User: How does an antibody grip a surface where greasy helix side chains lie beside a loop carrying both positive and negative charges? The target is an ABM domain-containing protein from Gammaproteobacteria.

Target: MSQNVVEIVKFKLAPGVSEQDFLPLNEAFQAFIAEQPGLLYRSLAKQPDNHGYIDVIYWQSMEDSKRTAEAFNNSAACMDFLALIDKDSVVMTHNMIIAQSACTG

Starting Fv: VH: QVQLQQSGPRLVRPSQTLSLTCAISGDSIRSPLAIWSWIRQSPSRGLEWLGRTELTVRPRNDYAVSVKSRITVNPDTSRNQFTLQLNSVTPEDTALYYCARLQIEVPGFRQLFDYWGQGTLVTVSS VL: QSALTQPASVSGSPGQSITISCTGTSSAIGGGNPVSWYQQHPDKAPKVLLYETEPANSGVSSRFSGSKSGNTASLTISGLQAEDQADYHCSSKLDSRTWVFGGGTKLTVL

Structure prediction before any mutation:
């Protein structure tokens, strides 16, 4: 039985990069990730007081997350997105989900 | 395959500027997965990280405190290369100089010096 | 004088296991900064060997492994071979964007 995974990424924008520069590239990255098998949900959040961003990505399985990471390296949209990020600020974890509530719309 | 080819003078007089070039093949200096670095090696200090340049959006340079006042690392996107300039050299700057790629691995964002130039022995002497 | 301290030399016989230590400050290794290890044969550039506790890539033999505890990281070479005779350097971040190397350890295979 596959375990759902939550990927949590904290990051800041590179020096000199504005949120206005970033948001269009995030839209292109969103289009890339929406096509990836096993994506359940993604929320990109902004931390208060300009302390950076938190990207929360739910995957069907760890394998889906790993496969997407490989596809990331071959995507121009992903490379453009990565270019705006302070790589030294990135903290990333993958966590097995052991409980979650139903989402009602 | 990524290769880093170094060039530059092997003898520099005290008080002059040491200048070295690192030419990149098999990768782009603009790669968002790479940070381009200079490291030197001497018997007295071993390996010593000097500085780096990253130019995915704008040039972003960081330097070791020990050389910060004298060092510049310059990217050259048109030639896919980067240079080291170390001003006001003394005999203490005599060392084997390496350029190196700091690879940013995805996923995980591990950072490793995975490709190194062949090394250039620079002697600072009158 | 490096912020990372390594023994100057270690030795071992073929088939034995040896360990090389790398000790930093509580703000460096002890603060969770990753440690990497580089192998350098005479007259050659360093070659990446480990990231943290694992071989850095599939080209690095599983005979090389690492550990990290408190302020100390260790490189262990099991089944020592003649070609393992080289200098070994540890490295870690000094802060988020700058790096430091240990003084290096010369491994002699007797």

Expert: It has to cover nonpolar surface without stranding the charges. Here, helical F72, M79 and L82 and strand residue M92 accompany the loop's D86, K87 and D88. Target residues are unprefixed, H: and L: mark the binder's heavy and light chains, and numbering is sequential along each. All structures and binding effects here are computed, not measured. Each trial modifies the template, the best design so far.

User: If H:F109Y is the only difference, does binding remain the same?

Expert: No, it is predicted to increase, and this becomes the template. The CDR-H3 ring keeps K87, V90 and M92, leaves L82, and gains a hydrogen bond to the K87 backbone. CDR-H1 also gains backbone hydrogen bonds to K87. Better anchoring there may outweigh the loss of D88 by H:Q111 and L:K93.

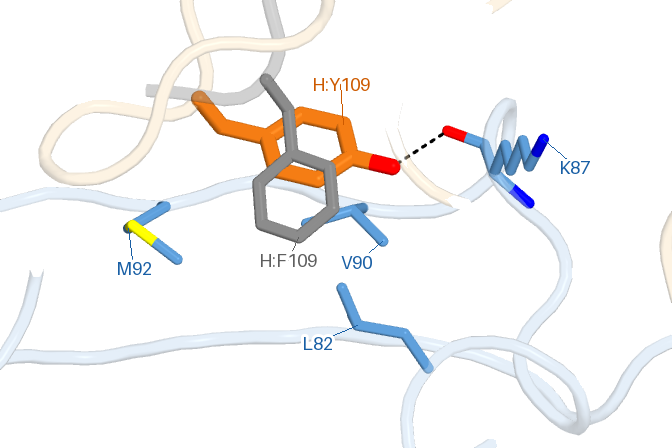
H:F109Y, old side chain gray and new orange, with target residues L82, K87, V90 and M92 in blue. Here and below, any dashes link polar atoms that lie close in one sampled model; the description keeps to bonds found in a majority of the models.

User: Is complex formation favoured or disfavoured by H:R60Y/H:V106L?

Expert: Disfavoured, in the model. In CDR-H2, tyrosine still rests against P15 but cannot replace arginine's salt bridge to D86. In CDR-H3, leucine meets F72 more fully than valine. The lost charge is a plausible cause, though neither substitution is isolated.

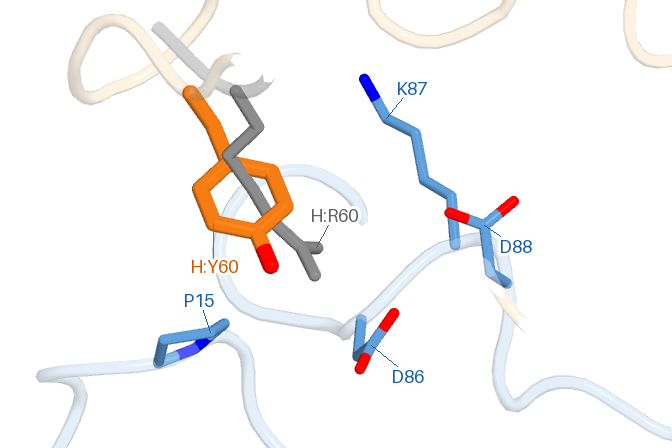
H:R60Y with target residues P15, D86, K87 and D88.

User: True or false: H:R52K/H:V57S boosts affinity.

Expert: False; predicted affinity falls sharply. Both sit in CDR-H2. Lysine keeps the D88 salt bridge, and serine, like valine, only grazes A83 and L84. H:D62 now approaches D88, suggesting repulsion, but the contacts hardly explain so large a drop.

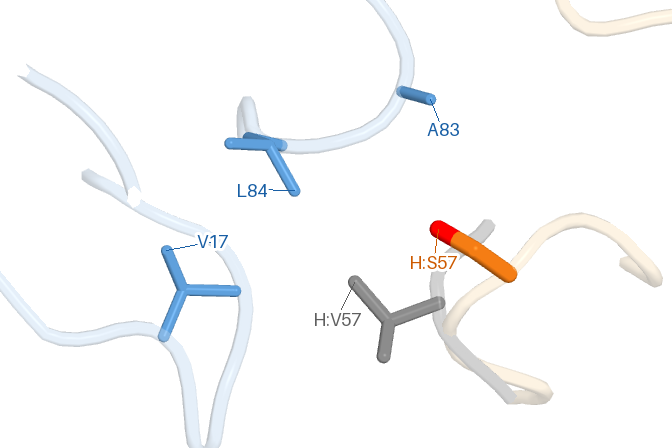
H:V57S with target residues V17, A83 and L84.

User: Is H:T56W/L:S96N an upgrade or a downgrade?

Expert: A large predicted downgrade. In the template, H:T56 in CDR-H2 brushes A83 and K87, and L:S96 in CDR-L3 brushes D88. The variant cannot be placed reliably, so crowding by tryptophan is only a guess.

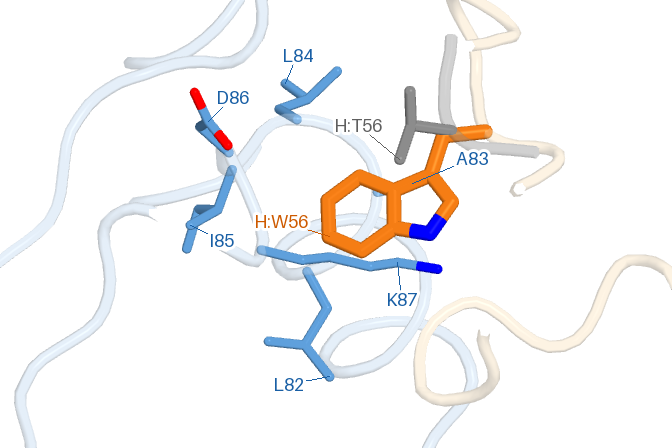
H:T56W laid onto the template's pose, with target residues L82 through K87.

User: With H:G108E alone, does binding stay the same?

Expert: No, computed binding weakens greatly. This CDR-H3 glycine skims M92 and H94, while glutamate skims only M92. H:P107 moves onto M92, and CDR-H1 loses contacts with K87. The loop may need glycine's flexibility, or tolerate charge poorly here.

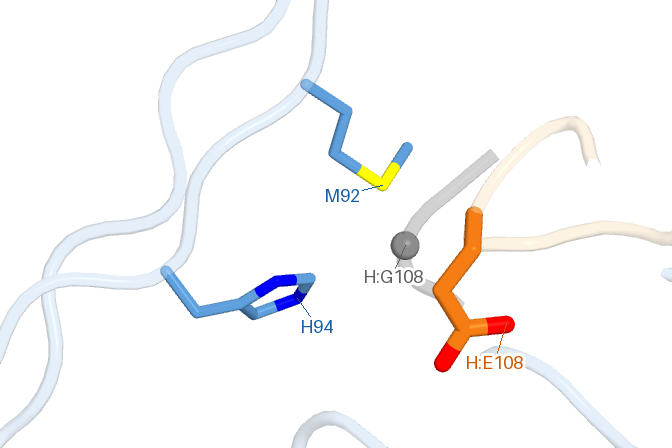
H:G108E with target residues M92 and H94.

User: Does H:P107V/H:Y109E favour or disfavour the complex?

Expert: It is predicted to disfavour it strongly. Glutamate abandons tyrosine's place against K87, V90 and M92, instead touching V91 and hydrogen-bonding to the M92 backbone. Valine keeps proline's A69 contact but trades K66 for M92. Replacing a ring with a charge probably suits this largely nonpolar patch badly.

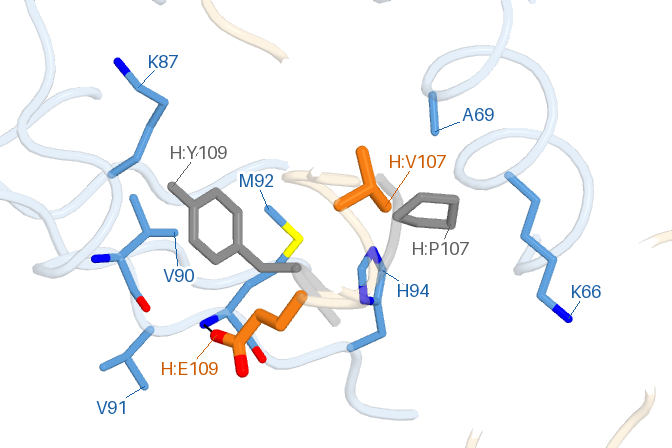
H:P107V/H:Y109E with target residues including K66, A69, K87, V90, V91 and M92.

User: True or false: H:P32Y/H:I104V raises affinity.

Expert: False; modelled affinity drops steeply. The CDR-H1 proline lies against M79, L82 and A83, of which tyrosine keeps only A83. Valine in CDR-H3 preserves isoleucine's K87 contact, so poorer helix coverage seems the likelier cause.

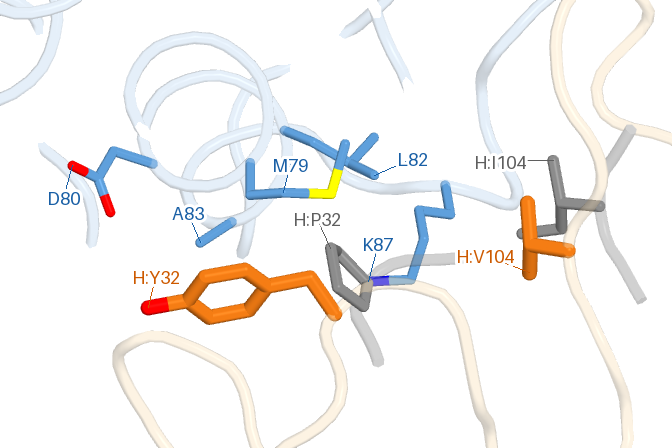
H:P32Y/H:I104V with target residues including M79, L82, A83 and K87.

User: Is L:S96A a step up or down?

Expert: Neither; it is a predicted sideways move, and the template stays. Both side chains hardly reach D88, suggesting that the hydroxyl contributes little.

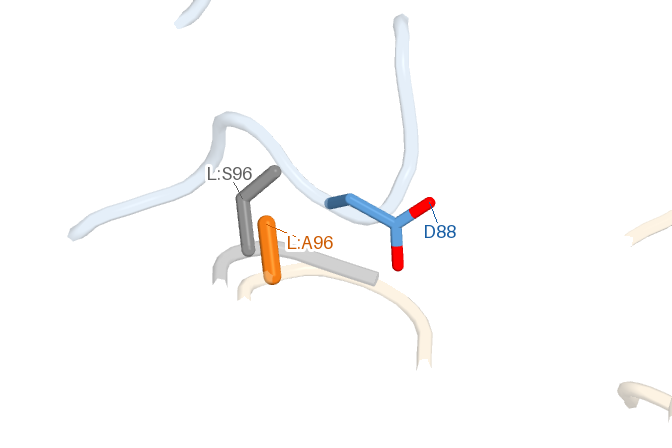
L:S96A with target residue D88.

User: If only H:Y109W/H:Q111M changes, does binding hold level?

Expert: No, it is expected to increase, and both substitutions carry forward. Tryptophan keeps tyrosine's contacts, including the K87 backbone hydrogen bond, and adds L82. Methionine, also in CDR-H3, settles against K87, which glutamine only brushes. The larger ring offers more nonpolar surface and methionine suits lysine's hydrocarbon stem, so either could help.

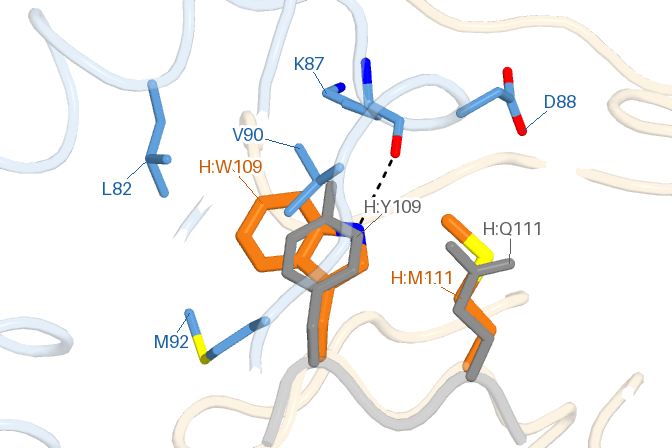
H:Y109W/H:Q111M with target residues L82, K87, D88, V90 and M92.

User: Is association favoured or disfavoured by H:P32L/H:L33T?

Expert: Disfavoured, by prediction. H:L32 keeps M79 and trades L82 for A83, losing a backbone hydrogen bond to K87. H:T33 gives up leucine's packing against M79 and L82. Threonine may be too short and polar for this helix face.

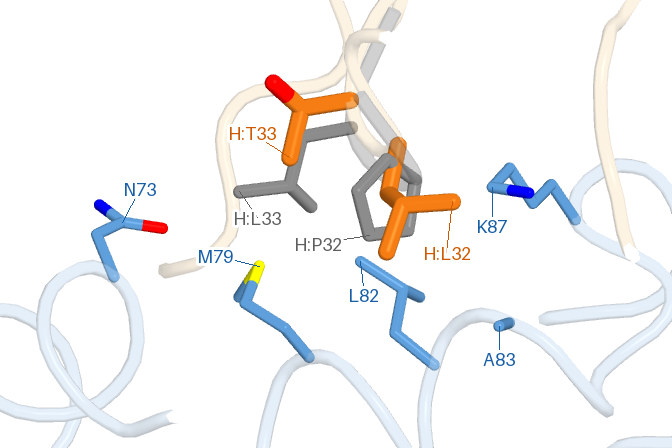
H:P32L/H:L33T with target residues N73, M79, L82, A83 and K87.

User: True or false: H:Q103L/H:P107S improves affinity.

Expert: True, computed affinity rises, and this becomes the template. Neither residue at H:103 steadily touches the target, and serine loosens proline's contact with A69. H:L33 gains N73, while H:P32 and H:I35 lose K87 contacts. The contacts do not explain the gain; a change in CDR-H3's preferred shape is possible.

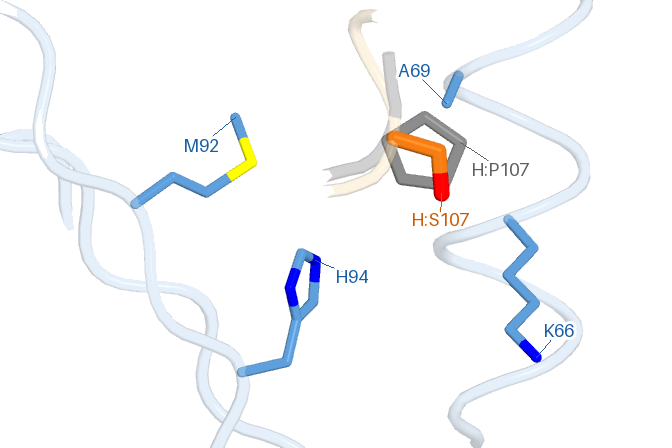
H:P107S with target residues K66, A69, M92 and H94.

User: Is H:S107L/H:W109I an upgrade or a downgrade?

Expert: A severe downgrade in predicted binding. Leucine reaches F72 and M92, unlike serine. Isoleucine contacts V90, V91 and M92 but loses L82 and K87, including the hydrogen bond. Greasiness alone apparently cannot replace tryptophan, although leucine may share the blame.

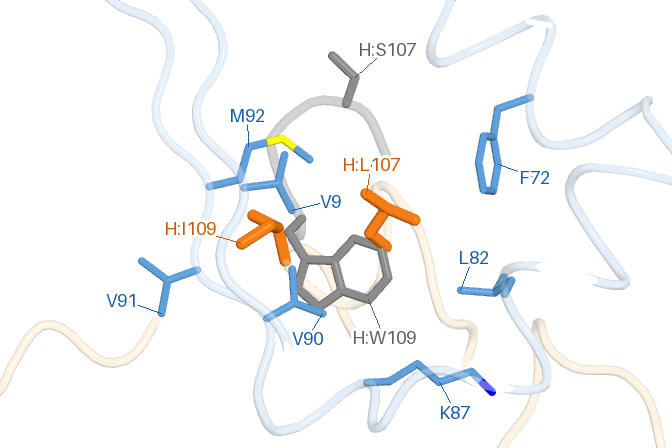
H:S107L/H:W109I with target residues including F72, L82, K87, V90 and M92.

User: With just H:I29V, does binding remain the same?

Expert: Yes, about the same in the model, so the template is unchanged. Neither side chain at this CDR-H1 position has a lasting target contact, which may be why trimming it matters little.

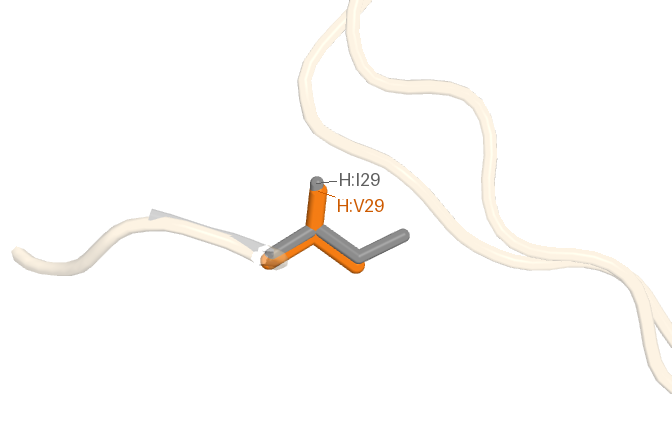
H:I29V, with no target residue close enough to draw.

User: Does H:R60K/H:V106Y favour or disfavour complex formation?

Expert: The prediction strongly disfavours it. Lysine keeps the charge yet loses both P15 and the D86 salt bridge, suggesting that arginine's reach and shape matter. Tyrosine keeps F72 and adds A69 and M92, but its bulk could also carry a cost.

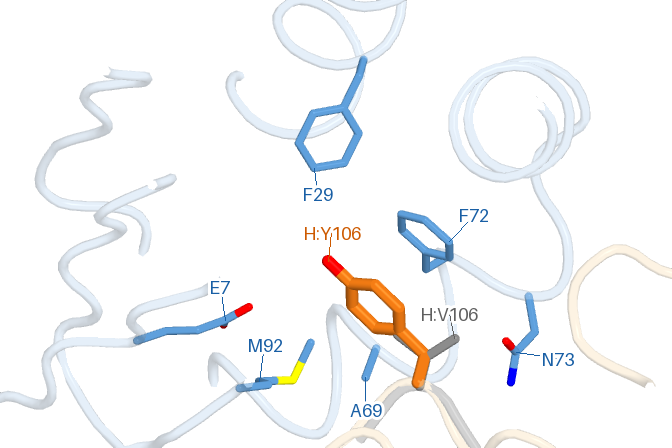
H:V106Y with target residues including A69, F72, N73 and M92.

User: True or false: H:E54R/H:R58S strengthens binding.

Expert: False; predicted binding is far weaker. The charge reversal in CDR-H2 removes the K87 salt bridge, and serine loses a light touch on P15 and G16. The salt bridges from H:R60 to D86 and L:K93 to D88 also disappear. Glutamate's pairing with K87 seems worth its proximity to D88.

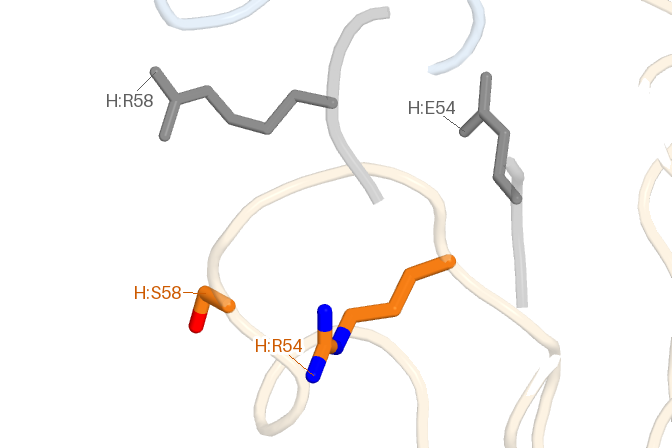
H:E54R/H:R58S, with the old binder laid onto the new pose and no target residue close enough to draw.

User: Which design is best overall?

Expert: The one carrying H:Q103L/H:P107S/H:F109W/H:Q111M. It is predicted to bind far better than the start, with a confidently modelled interface.

Its sequence: VH: QVQLQQSGPRLVRPSQTLSLTCAISGDSIRSPLAIWSWIRQSPSRGLEWLGRTELTVRPRNDYAVSVKSRITVNPDTSRNQFTLQLNSVTPEDTALYYCARLLIEVSGWRMLFDYWGQGTLVTVSS VL: QSALTQPASVSGSPGQSITISCTGTSSAIGGGNPVSWYQQHPDKAPKVLLYETEPANSGVSSRFSGSKSGNTASLTISGLQAEDQADYHCSSKLDSRTWVFGGGTKLTVL

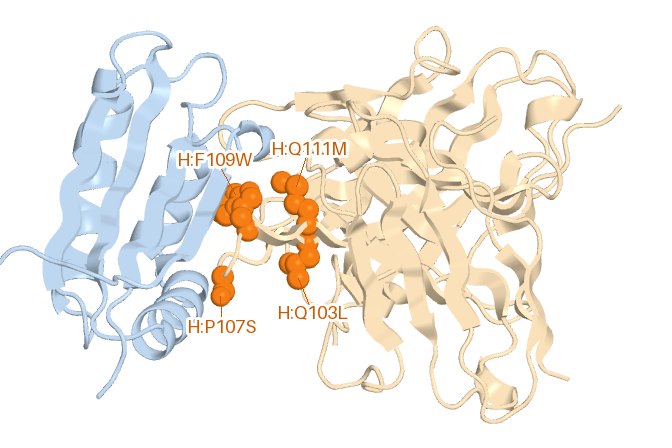
The final complex, target pale blue and binder pale orange, with side chains that differ from the start as orange spheres.

User: What does this target want from a binder?

Expert: The predictions favour an aromatic hydrogen-bond donor at H:109, lying against K87, V90 and M92 and bonding to the K87 backbone. In the best design, nonpolar H:I104 and H:M111 also meet K87, while H:P32, H:L33 and H:V106 cover the greasy helical residues. The charged loop has matched partners: H:R60 for D86, H:E54 for K87, and H:R52 and L:K93 for D88. Glycine is preferred to glutamate at H:108, and H:L103 with H:S107 is favoured as a pair.

The predictions argue against removing the H:109 ring, replacing the heavy chain's charged partners, disturbing H:P32 and H:L33, or adding bulk at H:56 or H:106. These warnings come from paired substitutions, so the share of each position remains uncertain.